A minibinder for a stress-response A/B barrel protein

Our target is a stress-response A/B barrel domain-containing protein, or possibly one domain of it, with this sequence: MSGPIRHIVMWRLRGETPDERAAARSKVKTLFEGLRGRIDGLTHIEVGVDVSDVDYACDVVLFSEFTDHAALAAYATHPEHLRVREALGDLRIGRFQVDYPIKETGA

The site spans helix residues, including Thr77, Leu82, Arg85 and Glu86, strand residues, including Trp11, Ile93 and Arg95, and the loop residues Arg14, Gly89, Asp90 and Arg92.

We begin with this 82-residue minibinder: MEEVLRYLERVIREVREGRLSIEEIREHLRRMERWLEERREEEKARDALALVSLILRIGSSSIKSIKYDLEEFRHDLRAMIS

Structure prediction before any mutation:
Amino acid sequence: MSGPIRHIVMWRLRGETPDERAAARSKVKTLFEGLRGRIDGLTHIEVGVDVSDVDYACDVVLFSEFTDHAALAAYATHPEHLRVREALGDLRIGRFQVDYPIKETGA
Amino acid sequence: MEEVLRYLERVIREVREGRLSIEEIREHLRRMERWLEERREEEKARDALALVSLILRIGSSSIKSIKYDLEEFRHDLRAMIS
Repeated sequence: MSGPIRHIVMWRLRGETPDERAAARSKVKTLFEGLRGRIDGLTHIEVGVDVSDVDYACDVVLFSEFTDHAALAAYATHPEHLRVREALGDLRIGRFQVDYPIKETGA
Repeated sequence: MEEVLRYLERVIREVREGRLSIEEIREHLRRMERWLEERREEEKARDALALVSLILRIGSSSIKSIKYDLEEFRHDLRAMIS
């Protein structure tokens, strides 16, 4: 597969108290958005933090875009990304994900 | 690399079914690590080795966290193969 890919991941994070959850959410946002401009083929990255606070919500969403599937595959083992994973440790306890090709919308 | 992916998918299935302790899951990860280390001359094996070694270094202590680690590893292996 070639062509731009959108990579969207939602996480549930470890944290027993509201302060721990807020710190976890902020840490994920800071670390992943810090990858901006540091990984070839990563063309867009942002982390949204949930404001709904419903018991079925995830804590954060990673919204990222890559030039092609090969760039997304290379991202997995990129040293900067591995540093983020190591810094996060076992903070992430649930993952939901969609990868899909970026296309012109019907609009 | 398909061999490691198939092995990992079996481990994930057993974790989801509640059949493995954290120690057993770590032993499966160490087995995959040894297999990949024997193949370090191959680029994809080096990449997969970096991932499994990271999971072992993180040392997740709950089933939820280690299940997350395994599912992330599966995602990455699938991306490498396709």

Its third helix lays Leu51, Leu54 and Ile58 against the target, while its fourth presents Tyr68, Glu72 and Asp76 to a group of target arginines. All structures and outcomes here are model predictions, and experiments might show something different. We compare each mutant with the incumbent, the best design so far, from which it is made.

The first mutant combines L54V, S61K, K64R and M80I, and binding is expected to increase greatly. Binder Val54 trades target Arg85 for Leu82, and the binder's Arg57 and Ile58 settle against target Glu86. Arg64 and Ile80 turn glancing contacts into packing on target Ile93 and Thr77, respectively, while Lys61 stays peripheral. A closer fit may explain the gain, though no single change can claim it. All four are carried forward.

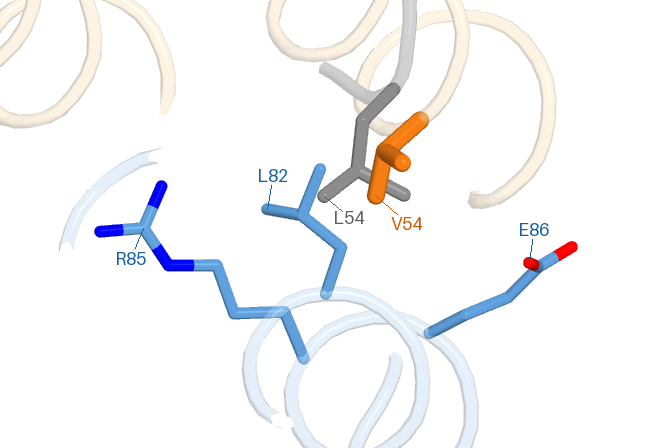
L54V near target Leu82, Arg85 and Glu86, with the old side chain gray, the new one orange and target residues blue. Here and below, any dashes link polar atoms that lie close in one sampled model; the text counts only contacts that most of the models share.

With S65A, predicted affinity is lower than the incumbent's. The binder's serine hydrogen-bonds to target Arg14, whereas alanine has no hydroxyl and only grazes target Asp90. In this setting, the lost bond is the likely cost.

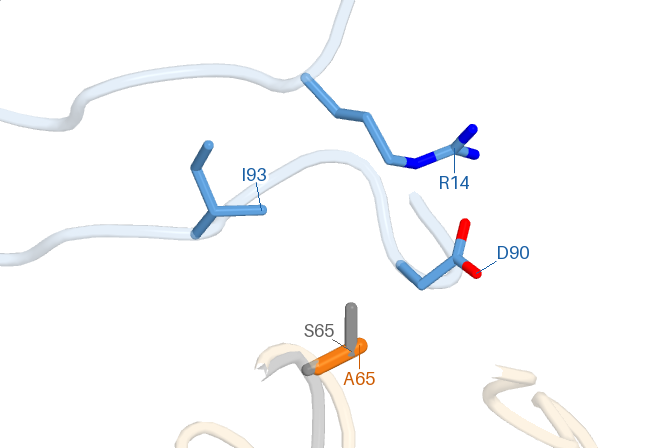
S65A with target Arg14, Asp90 and Ile93.

The binder bearing I80T is predicted to underperform the incumbent badly. Isoleucine rests on target Thr77, which the smaller, more polar threonine hardly reaches, so nonpolar bulk seems useful here.

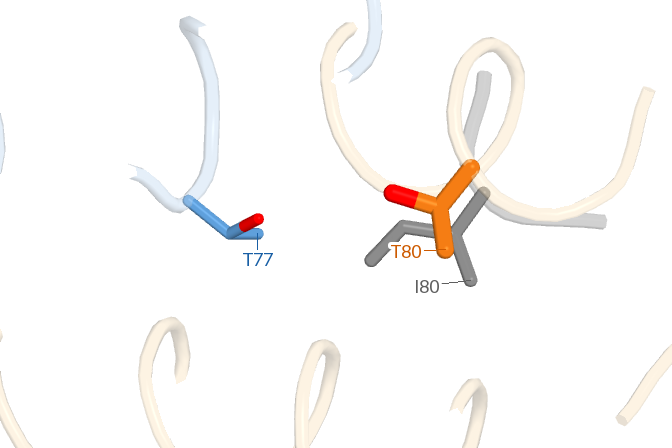
I80T with target Thr77.

In the mutant with D47N, S62K, R64S and I80K, the modelled hold on the target is much weaker. Binder Lys62 brings a positive charge close to target Arg14, and Ser64 gives up target Ile93. Binder Asn47 and Lys80 still meet target Thr77, but Ile58 slips off target Glu86. Repulsion and lost packing could both contribute.

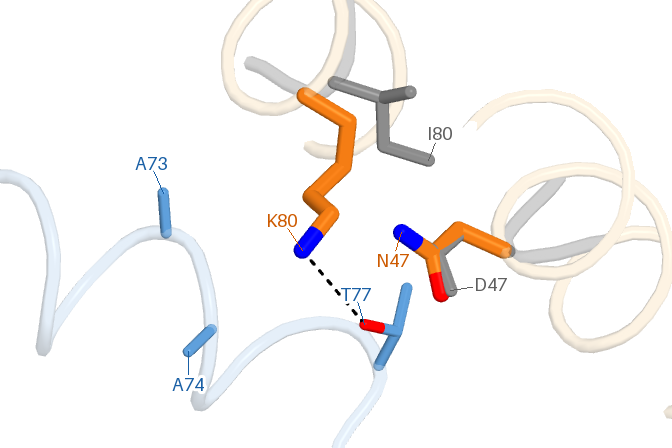
I80K and D47N with target Ala73, Ala74 and Thr77.

Once we make D76F, binding is expected to fall sharply. The binder's aspartate lies against target Ala76 and forms a salt bridge with Arg85. A bulky, uncharged ring cannot replace that pairing, which may be why no reliable bound structure emerges.

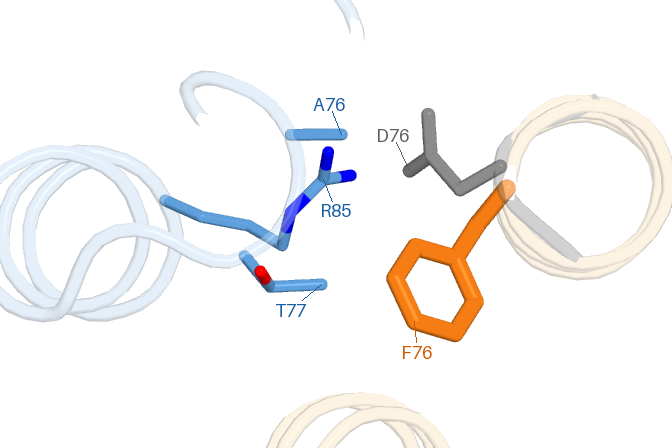
D76F with target Ala76, Thr77 and Arg85.

For A50V, computed affinity appears lower. Both side chains merely brush target Leu82, but binder Arg57 stops packing against target Glu86. Perhaps the branched valine disturbs how this helix sits.

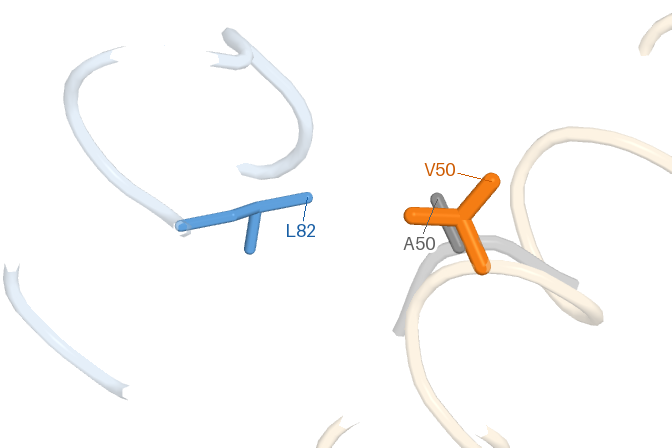
A50V with target Leu82.

The binder carrying L51F and E72R falls far behind in predicted binding. In the incumbent, Leu51 leans on target Thr77, and Glu72 forms salt bridges with target Arg85, Arg92 and Arg95. The mutant cannot be placed with confidence. We might suspect the reversed charge, but this pair cannot separate the two changes.

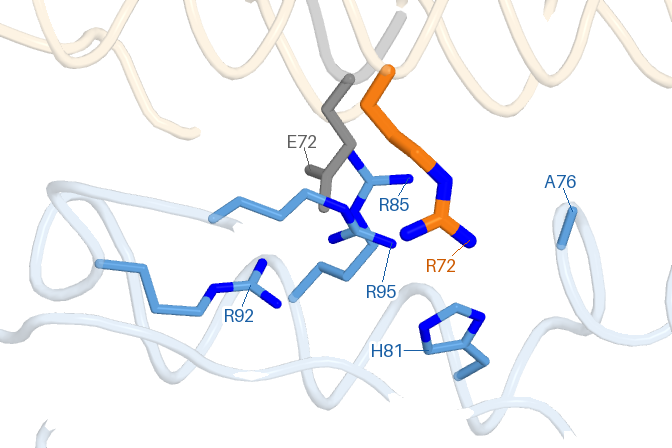
E72R with target residues including Arg85, Arg92 and Arg95.

With A50V and V54L together, the modelled grip is much weaker. The restored leucine shifts from target Leu82 to Arg85, while binder Arg57 and Ile58 lose their packing against target Glu86, and Ile80 against target Thr77. Since A50V alone costs less, valine seems the better fit at binder position 54, at least beside Val50.

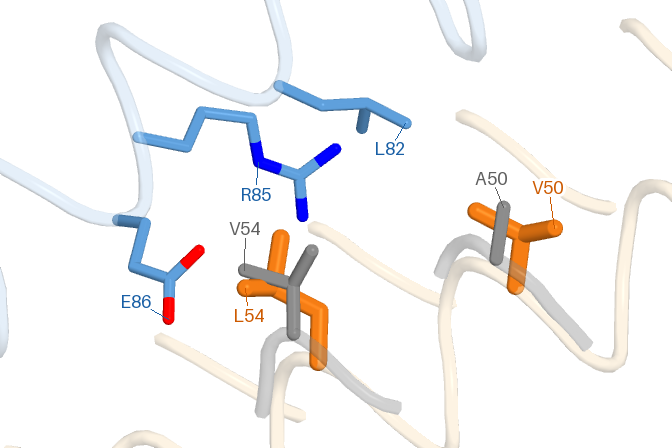
V54L and A50V with target Leu82, Arg85 and Glu86.

When we combine D47V, V54A, K61R and E72D, binding is expected to drop steeply. There is no trustworthy complex to inspect. Shortening binder Val54 and Glu72 could weaken both the packing at target Leu82 and the pairing with the target arginines, but we cannot divide the blame.

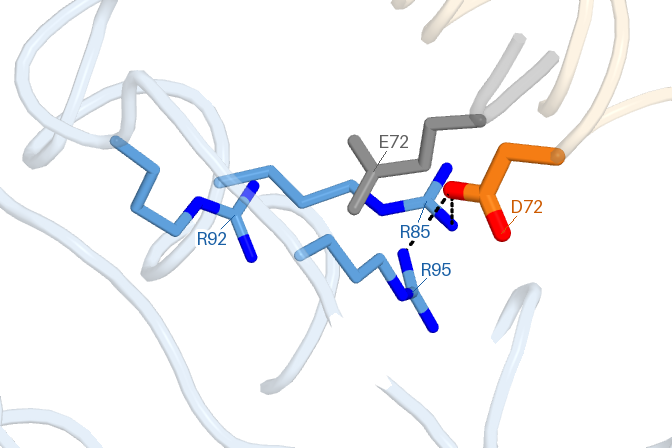
E72D with target Arg85, Arg92 and Arg95.

Next is D69Q, whose predicted affinity is higher. The binder's aspartate has no lasting target contact, and glutamine only skims target Gly89 and Asp90. Nearby, however, binder Ser65 gains packing and a hydrogen bond to the backbone of target Asp90, and Tyr68 gains a hydrogen bond to target Arg95, although Ile80 loses its packing on target Thr77. Removing a negative charge near target Asp90 plausibly lets this stretch sit closer. This mutant becomes the incumbent.

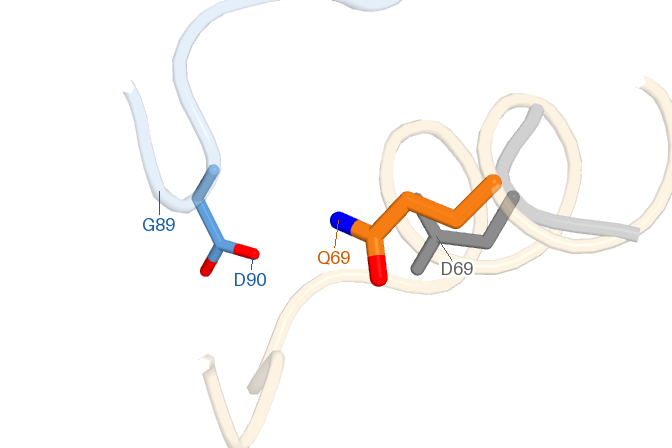
D69Q with target Gly89 and Asp90.

The binder bearing A79R is predicted to perform much like the incumbent. Where alanine has no steady partner, arginine reaches target Leu72 and forms a salt bridge with Asp99. The added contacts bring no evident benefit, and we keep alanine.

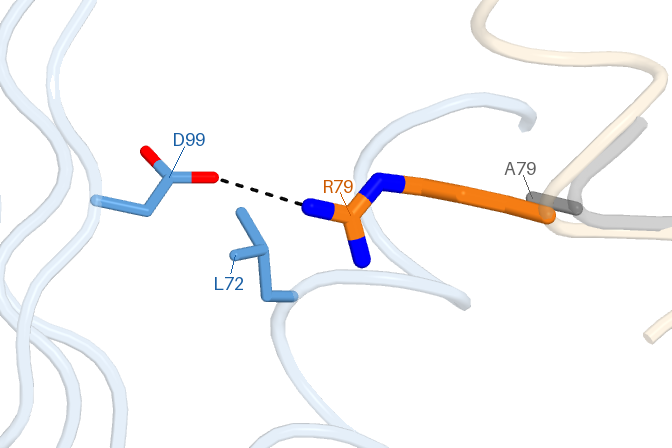
A79R with target Leu72 and Asp99.

In the mutant with L51V, V54L, K61L and Y68L, the computed hold is weaker. Binder Leu68 retains much of tyrosine's packing, but loses target Trp11 altogether, along with the hydrogen bonds to Arg92 and Arg95. Binder Val51 loosens from target Thr77, while positions 54 and 61 keep their partners. The missing ring and hydroxyl are plausible causes, though neither is tested alone.

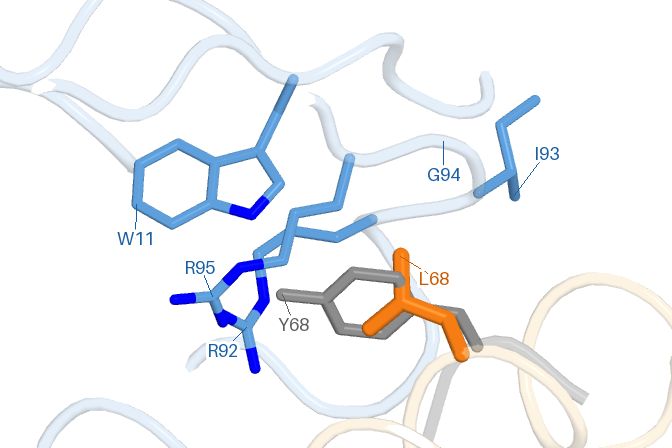
Y68L with target Trp11, Arg92, Ile93, Gly94 and Arg95.

Once K61R and E72D are introduced, binding is expected to decrease greatly. Binder position 61 still just grazes target Asp90, and Asp72 keeps the salt bridges. Yet the shorter acid no longer packs against target Arg85, and binder Tyr68 loses its hydrogen bond to target Arg95. This suggests that reach matters as well as charge.

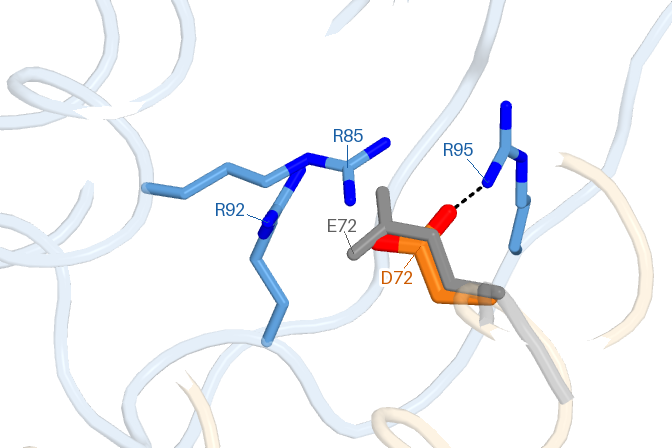
E72D with target Arg85, Arg92 and Arg95.

For D47T, A50K, I58G and D76A together, predicted affinity is far lower. No dependable bound arrangement emerges, so we reason from what is removed: binder Ile58 covers target Glu86 and Gly89, and binder Asp76 pairs with target Arg85. Glycine may also destabilize the helix.

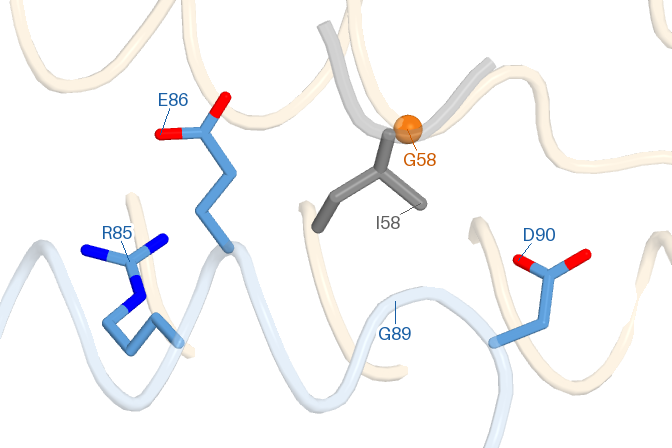
I58G with target Arg85, Glu86, Gly89 and Asp90.

The R74Q mutant roughly matches the incumbent in modelled binding. Neither side chain makes lasting contact with the target, which fits the result, and the arginine stays.

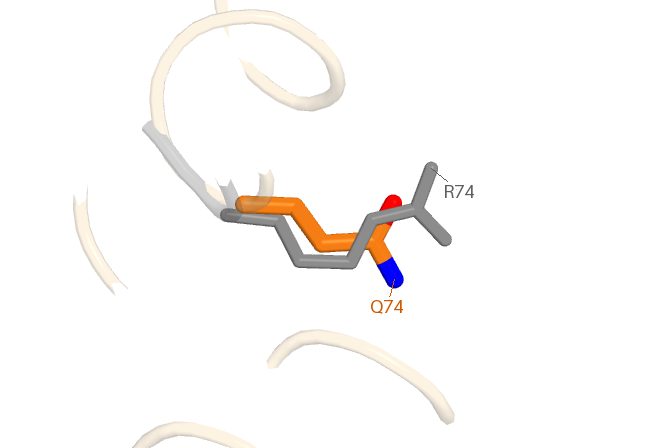
R74Q, with no target residue near enough to draw.

With E72R alone, the binder's predicted hold is far weaker. The complex again becomes uncertain, now with no second change to share responsibility. The likely reason is that a positive side chain faces target Arg85, Arg92 and Arg95, turning attraction into repulsion.

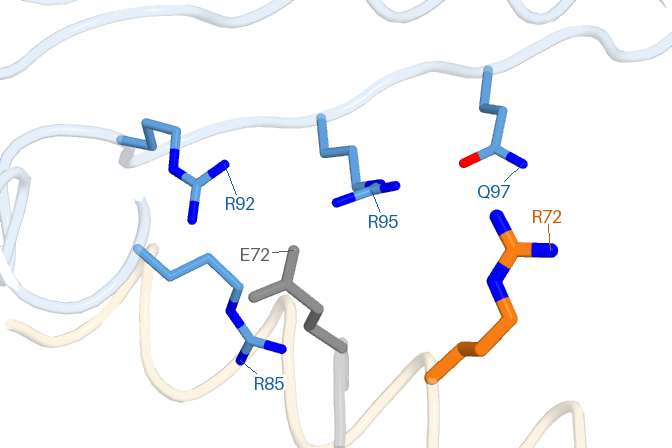
E72R with target Arg85, Arg92, Arg95 and Gln97.

When we make S60H, in the loop between the binder's third and fourth helices, binding is expected to decrease. Either residue touches target Asp90 only lightly, and binder Gln69 even gains a hydrogen bond to the backbone of target Gly89. The contacts do not explain this loss.

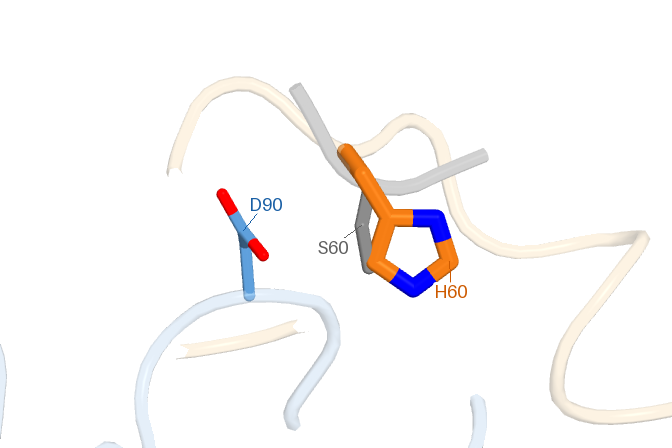
S60H with target Asp90.

With E23P and S65A, computed affinity is higher. Binder position 23, in the second helix, has no steady target contact before or after. Ala65 gives up serine's hydrogen bond to the backbone of target Asp90 but stays packed there, and binder Ser60 now joins it. Recall that S65A alone did worse on an earlier incumbent, where serine bonded to target Arg14. The difference could come from the altered surroundings or from the proline. Both changes are kept.

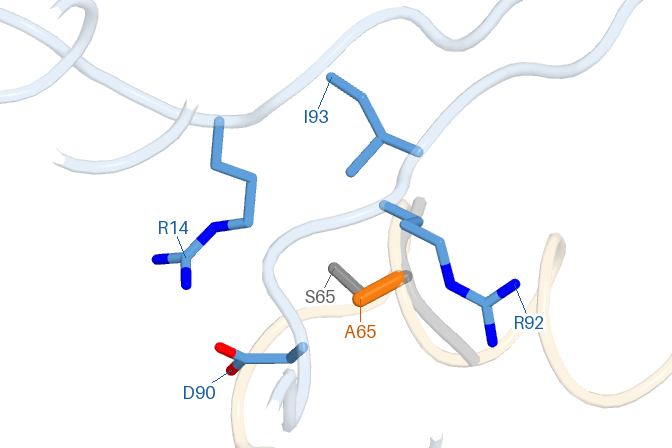
S65A with target Arg14, Asp90, Arg92 and Ile93.

The binder bearing I58L and E72Q is predicted to trail the incumbent by a wide margin. Binder Leu58 keeps isoleucine's partners, while Gln72 still lies against target Arg85 but forms no salt bridges. In the binder's loop, Ser60 and Ser62 lose packing, though Ser62 gains a hydrogen bond to target Arg14. Since glutamine is about the size of glutamate, the missing charge is the likeliest cause.

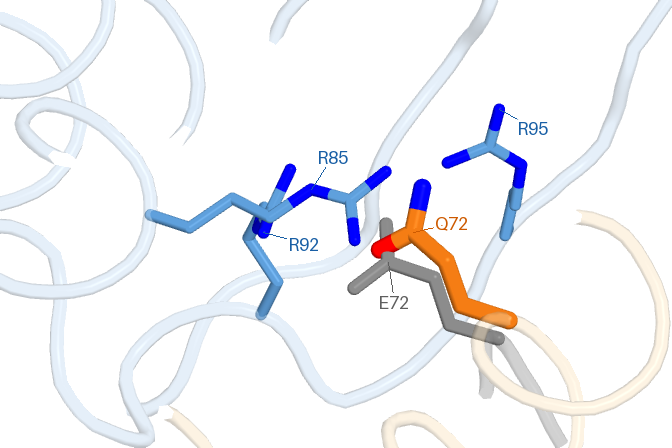
E72Q with target Arg85, Arg92 and Arg95.

The best design overall therefore carries E23P, L54V, S61K, K64R, S65A, D69Q and M80I. It is predicted to bind far better than the start, with a confidently modelled interface, and its sequence is: MEEVLRYLERVIREVREGRLSIPEIREHLRRMERWLEERREEEKARDALALVSVILRIGSKSIRAIKYQLEEFRHDLRAIIS

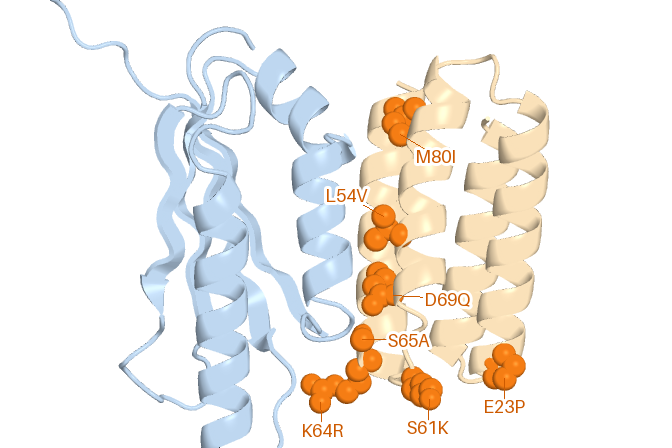
The final complex, with the target pale blue, the binder pale orange and side chains that differ from the start as orange spheres.

So what does this target want? Above all, the predictions favor acids facing its arginines: glutamate at binder position 72, with the charge and length to engage target Arg85, Arg92 and Arg95, and aspartate at 76, paired with target Arg85. Beside them, they favor tyrosine at 68, which both packs and hydrogen-bonds around target Trp11, Arg92 and Arg95.

Along the binder's third helix, the favored surface is nonpolar, with Leu51 on target Thr77, a compact Val54 by target Leu82, and Ile58 over target Glu86 and Gly89, while binder Arg57 pairs with that same glutamate. Near target Asp90, the predictions favor small residues at binder positions 60 and 65 and neutral glutamine at 69. Binder Arg64 packs against target Ile93, and isoleucine is preferred to threonine at 80, although its packing does not persist in the final model.

The predictions argue against reversing, neutralizing or shortening the acid at binder position 72, removing the acid at 76, and, less certainly, placing a positive charge beside target Arg14 or trimming the side chains that pack at binder positions 51, 58 and 68.